Engineer: The target is Thiamine-binding protein domain-containing protein.

Target sequence: MTVIALLSVAPVIEGSMSGEVAKAVDALEDYDVEYETNPMGTVIEAESTDELFAAAQAAHEAVDADRVSTVLKIDDKRTRDESAAEKVDAVEDHLGRPARNSGDADDEDAE

Starting minibinder sequence: SSLAEQQIRNALSNFRAGLEWLRRRADDDDGDDDDDEERLRIILRMFQDNFADQLIVALSAEQ

Predicted structure:
């Protein structure tokens, strides 16, 4: 299962926030999450919400300010069926053949 | 208020830069992979919601 989130940790201060944001991003390194920072915040991917929430809490707590505004938005896709592949499988079950007209089946090994 | 105006300008600047960041990732996405497109749409919605929230917070700081 993959959880996608946007984490934005913003100290309520005048001037540049980048030093405190860097502390928040650095705190993510201690967790088993993948992340990429952008101007709106940090996009995080995790295998579970447990890991995600722990990482977000650590990032929030890493910021040293009198007031911190934090937004964590989570998209938790819980279905295991990679729907496209399973939909094709269901169509192929009804067809009784591959749902493709390529004569070259060897291409399926290309990644 | 100077603080609220600064926060609004920062939110606008970040949102513009975030959209550009997202555009570059969409341009670098070489595939027609539906999962990558869905992922980018999810992120775009997250940016929009975050931007709206930042504006609300800035206006509340006036009080």

Analyst: Every structure and binding outcome here is predicted by computation, not measured.

Engineer: The first variant has arginine in place of binder Gln6, which grazes target Glu14 and Gly15, and methionine in place of Phe51, which grazes target Met40. Does it bind more or less avidly?

Analyst: Apparently neither; predicted binding looks unchanged. Arg6 finds no lasting partner, and Met51 makes the same glancing contact. The starting design remains the reference.

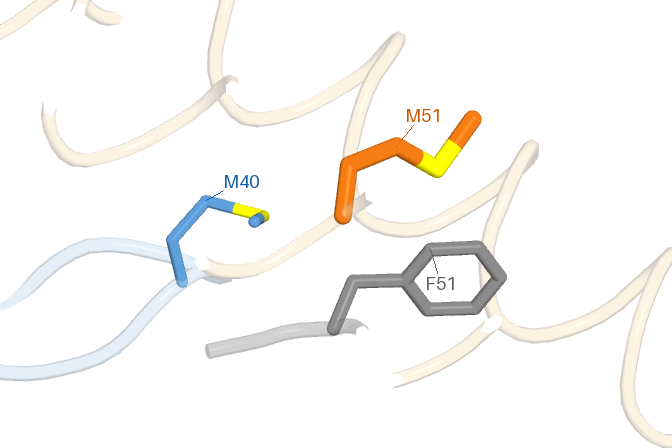
Methionine in place of Phe51 beside target Met40, with old side chains gray, new ones orange and target residues blue. Each close-up shows one of several predicted models, with close polar atoms joined by dashes; the discussion ignores those that don't recur across predictions.

Engineer: Next come phenylalanine in place of Gln7, aspartate in place of Phe47 and histidine in place of Gln54. The glutamines brush target Val12 and Ser8 respectively, while Phe47 rests against target Leu6, Asn38 and Met40. Tell me whether affinity rises or falls.

Analyst: Predicted affinity falls sharply, and no reliable complex emerges. Putting a charge into Phe47's largely nonpolar site is a plausible cause.

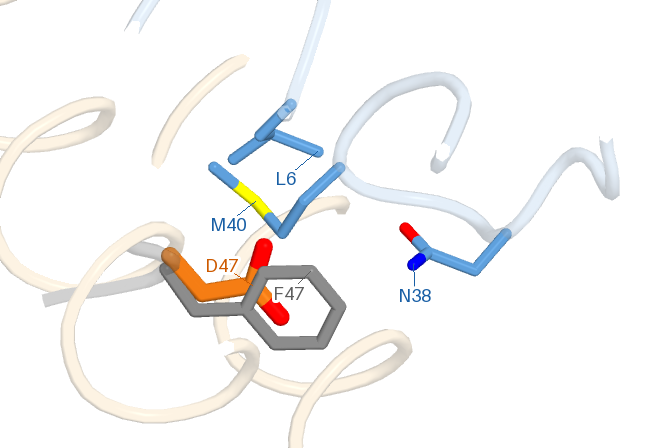
Aspartate in place of Phe47, with target Leu6, Asn38 and Met40.

Engineer: Take threonine in place of Trp21, asparagine in place of Arg25 and tryptophan in place of Met46. Trp21 covers target Glu36, Asn38 and Pro39, Arg25 pairs with that glutamate, and Met46 lies across target strand residues 4–6 and 73–75. Does this improve or worsen binding?

Analyst: It worsens predicted binding greatly, leaving the placement uncertain. Lost ring contact, a lost salt bridge and crowding at position 46 could each contribute.

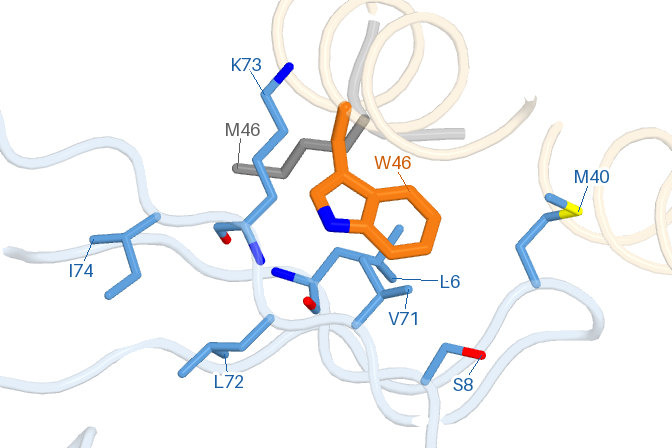
Tryptophan in place of Met46, overlaid on the earlier pose, with target Leu6, Ser8, Met40 and Val71 through Ile74.

Engineer: Consider glycine in place of Ala17, alanine in place of Asp36 and asparagine in place of Arg45. Ala17 contacts target Pro39, Asp36 has no regular partner, and Arg45 skims target Lys73. Is this likely to harm binding?

Analyst: No, it is predicted to help, and becomes the reference. Gly17 only brushes Pro39, Ala36 stays unengaged, and Asn45 still skims Lys73. Binder Trp21 gains a hydrogen bond to target Glu36 and, along with Phe47, reaches target Val43. Perhaps the helices settle differently, but no single edit can be credited.

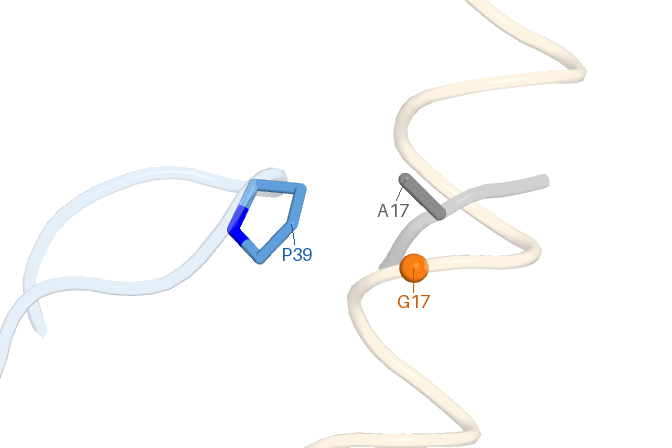
Glycine in place of Ala17, beside target Pro39.

Engineer: Now phenylalanine in place of Gln7, valine in place of Asn50 and leucine in place of Ala61. Of the old residues, only Asn50 engages steadily, touching target Leu6 and Met40 and hydrogen-bonding to the latter's backbone. Classify this as affinity-enhancing, affinity-reducing or neutral.

Analyst: Strongly affinity-enhancing in the prediction, so it is the new reference. Phe7 and Leu61 both meet target Val12, and Val50 nestles among target Leu6, Ser8, Met40 and Val71. Binder Gln6 gains hydrogen bonds to the target backbone at Ile13 and Gly15, though Trp21 loses its recent gains. Covering more nonpolar surface probably outweighs the losses.

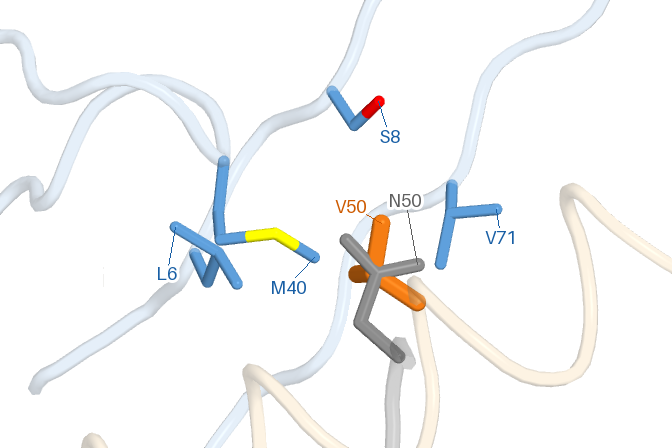
Valine in place of Asn50, with target Leu6, Ser8, Met40 and Val71.

Engineer: After alanine in place of that Val50, and leucine in place of Ser60, which hydrogen-bonds to target Arg67, is binding more or less avid?

Analyst: Less avid, the prediction suggests. Ala50 only grazes target Leu6, Met40 and Val71, and Leu60 has no stable contact. An underfilled site and a missing hydrogen bond could both matter.

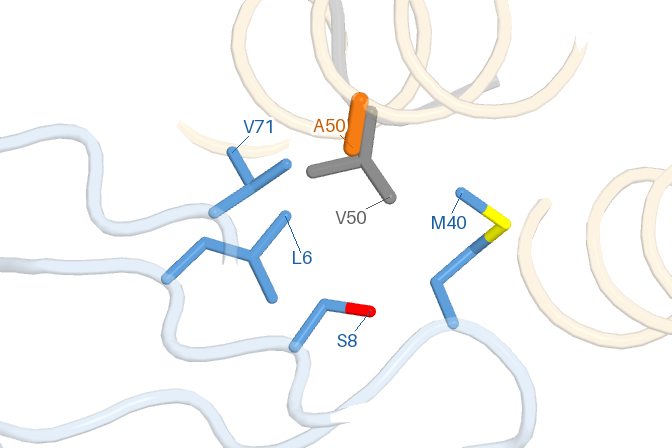
Alanine in place of Val50, with target Leu6, Ser8, Met40 and Val71.

Engineer: Tell me whether affinity is gained or lost with tryptophan in place of both Phe15 and Phe47, which each lean on target Met40.

Analyst: Much predicted affinity is lost, with no dependable binding arrangement. The space around Met40 may be too tight for one or both larger rings.

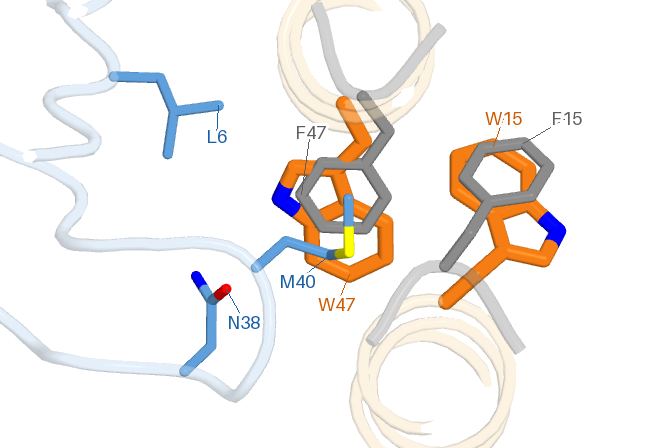
Tryptophan in place of Phe15 and Phe47, with target Leu6, Asn38 and Met40.

Engineer: Try tyrosine in place of Leu3, tryptophan in place of Asn14 and glutamate in place of Asp49. The old residues contact target Glu14, Pro39 and Lys73 respectively, the last through a salt bridge. Does binding improve or worsen?

Analyst: It worsens greatly in the prediction. Tyr3 adds target Ile13, Trp14 adds target Met17, and Glu49 keeps the bridge, but binder Gln6 loses its hydrogen bonds to the target backbone. The bulkier rings may push the first helix away from that loop.

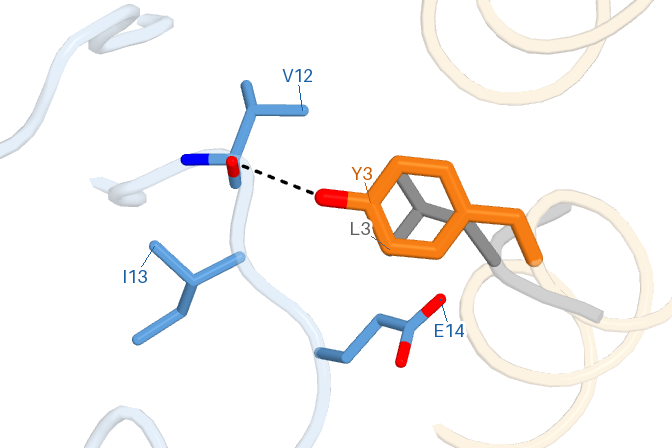
Tyrosine in place of Leu3, with the old binder overlaid on the new pose near target Val12, Ile13 and Glu14.

Engineer: Suppose we put lysine in place of Phe7, leucine in place of Glu38 and aspartate in place of Gln54. Phe7 covers target Val12, Glu38 pairs with target Lys77, and Gln54 skims target Ser8 and Met40. Is harm likely?

Analyst: Yes, severe harm is predicted, and the binder cannot be placed reliably. Lysine probably suits Val12 poorly, and leucine cannot form the salt bridge.

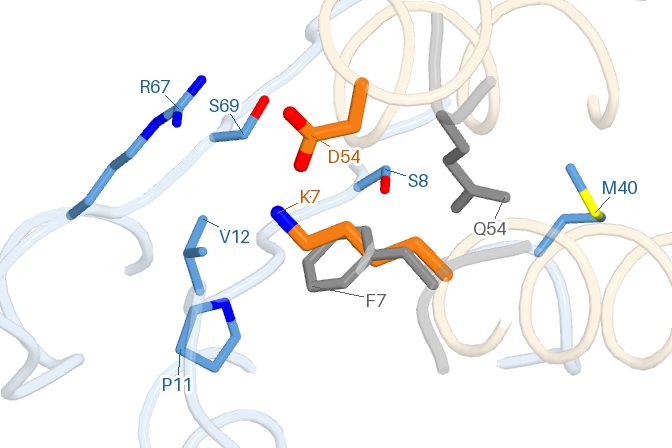
Lysine in place of Phe7 and aspartate in place of Gln54, overlaid on the earlier pose near target Ser8, Val12, Met40 and Arg67.

Engineer: Classify phenylalanine in place of Leu3, lysine in place of Glu38 and isoleucine in place of Arg39. Leu3 touches target Glu14, while the other two form salt bridges with target Lys77 and Glu45 respectively.

Analyst: Strongly affinity-reducing, as modelled. Phe3 and Lys38 lack steady partners, and Ile39 rests on target Ile4. Despite new hydrogen bonds elsewhere, both bridges disappear, and binder Gln6 and Phe7 release the target loop. Those losses probably add up.

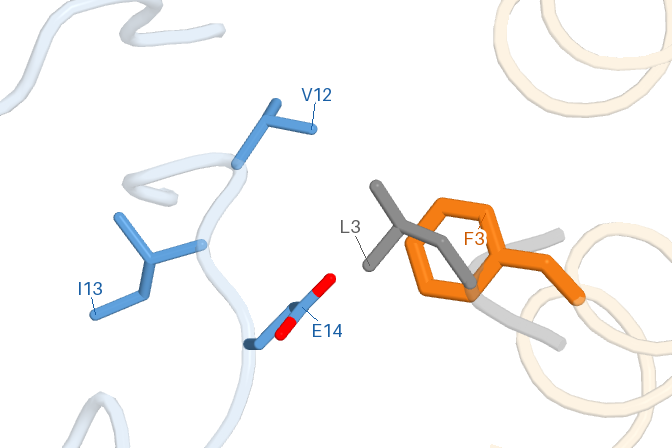
Phenylalanine in place of Leu3, with target Val12, Ile13 and Glu14.

Engineer: With tyrosine in place of Phe15, against target Met40, and valine in place of Leu61, against target Val12, does it bind more or less avidly?

Analyst: Predicted binding is about the same, so the reference stays. Tyr15 preserves the ring contact, while the shorter Val61 only brushes target Val12 and Arg67. Both conservative edits seem tolerable.

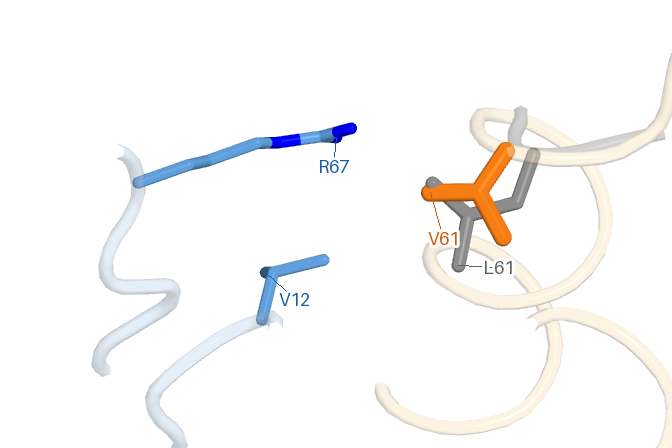
Valine in place of Leu61, with target Val12 and Arg67.

Engineer: Tell me whether affinity rises or falls with valine in place of Asn14, which touches target Pro39, and phenylalanine in place of Asp49, which pairs with target Lys73.

Analyst: It is predicted to fall steeply. Val14 touches target Pro39 and Met40, and Phe49 lies against Lys73 without the charge pairing. Binder Gln6 and Phe7 again lose their loop contacts, suggesting a shift that new contacts elsewhere cannot offset.

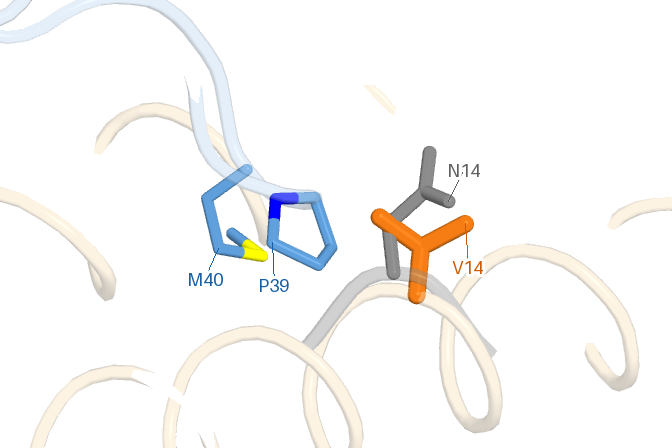
Valine in place of Asn14, with target Pro39 and Met40.

Engineer: What about asparagine in place of Leu3, glutamate in place of Arg39 and leucine in place of Phe47? The originals meet target Glu14, Glu45 and the Leu6, Asn38 and Met40 patch, respectively. Does binding improve or worsen?

Analyst: It worsens markedly in the model. Asn3 disengages, Leu47 misses Asn38, and binder Gln6 and Phe7 leave the loop. Glu39 touches target Ile4 but probably repels nearby Glu45, even though binder Arg25 now pairs with that residue.

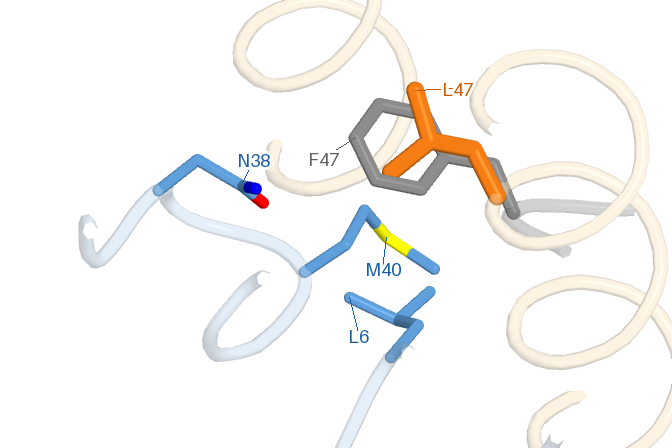
Leucine in place of Phe47, with target Leu6, Asn38 and Met40.

Engineer: Now tyrosine in place of Leu3, tryptophan in place of Phe47 and tyrosine in place of Val50. Leu3 meets target Glu14, and the others share target Leu6 and Met40. Is this likely to be harmful?

Analyst: Yes, very harmful by prediction, with no trustworthy docking. Enlarging both residues at that shared patch may overcrowd it.

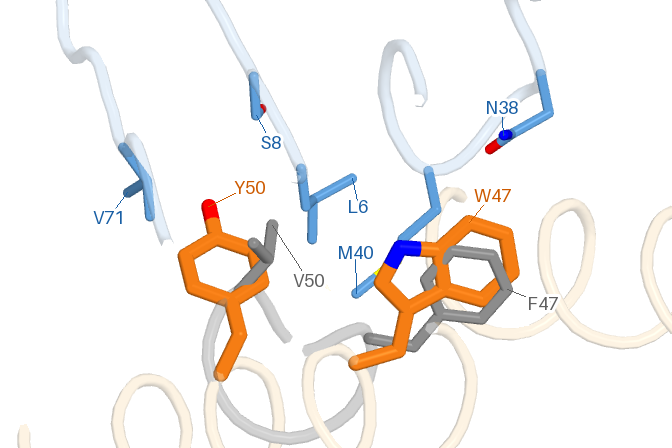
Tyrosine in place of Val50 and tryptophan in place of Phe47, with target Leu6, Ser8, Asn38, Met40 and Val71.

Engineer: Classify phenylalanine in place of Arg39, isoleucine in place of Asp53 and isoleucine in place of Leu61. The old residues engage target Glu45, Val71 and Val12 respectively.

Analyst: Predicted to be neutral, so the reference holds. Both isoleucines keep the existing partners, and Phe39 trades the salt bridge for target Ile4 and Val43. Nonpolar contact may compensate, so that bridge seems dispensable here.

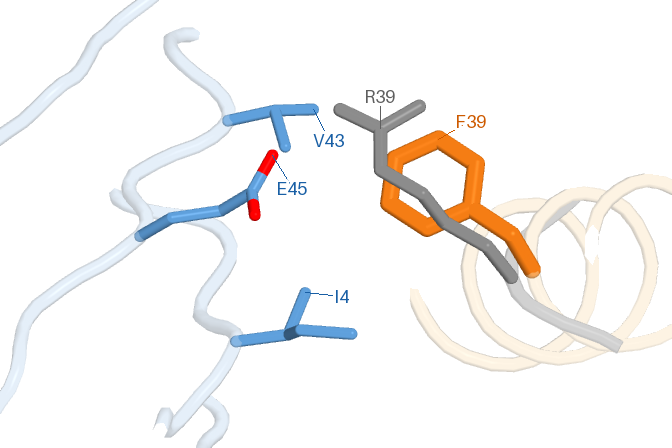
Phenylalanine in place of Arg39, with target Ile4, Val43 and Glu45.

Engineer: Take serine in place of Gln6 and tyrosine in place of Phe15. Gln6 touches target Glu14 and hydrogen-bonds to the backbone on either side, while Phe15 contacts target Met40. Is binding more or less avid?

Analyst: More avid, the model suggests, making this the reference. Ser6 keeps the bond to target Gly15, and Tyr15 stays on Met40. Binder Ser2 now hydrogen-bonds to target Glu14, while Leu3 reaches target Ile13 and Phe7 reaches target Ala10. Tyr15 appeared earlier in a neutral variant, so the smaller serine may be letting the helix settle closer, though its effect isn't isolated.

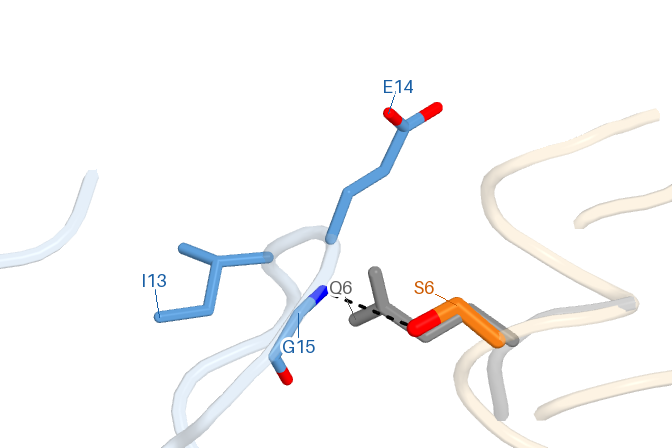
Serine in place of Gln6, with target Ile13, Glu14 and Gly15.

Engineer: Which design is best overall?

Analyst: That last one, predicted to bind far better than the start, with a confidently modelled interface. It carries forward Ser6, Phe7, Tyr15, Gly17, Ala36, Asn45, Val50 and Leu61.

Final sequence: SSLAESFIRNALSNYRGGLEWLRRRADDDDGDDDDAEERLRIILNMFQDVFADQLIVALSLEQ

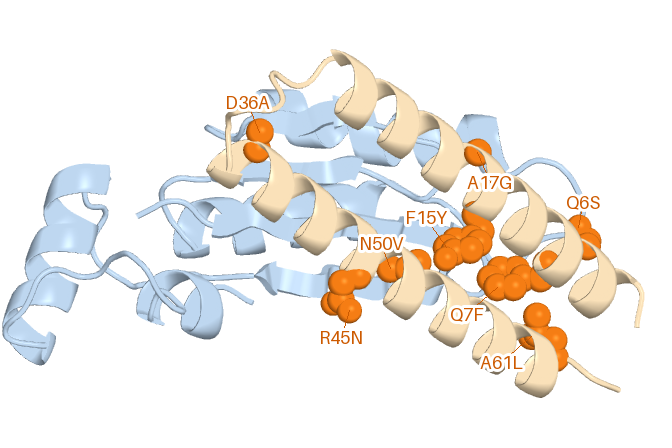
The final complex, with the target pale blue, the binder pale orange and side chains that differ from the start as orange spheres.

Engineer: What does this target want from a binder?

Analyst: The predictions favor a snug nonpolar core, with binder Met46, Phe47 and Val50 around target Leu6, phenylalanine or tyrosine at binder position 15 against target Met40, and binder Trp21 by target Pro39. They also favor holding the target's Val12–Gly15 loop with nonpolar Leu3, Phe7 and Leu61 and a small hydrogen-bond donor at position 6.

Around the edges, binder Arg25, Glu38 and Asp49 complement target Glu36, Lys77 and Lys73. Binder position 39 accepts arginine or, apparently, phenylalanine.

The predictions argue against charge or extra bulk in the core, shrinking Val50, an acid facing target Glu45, and edits that loosen the loop contacts. Every variant combines edits, so these preferences for individual positions remain inferences.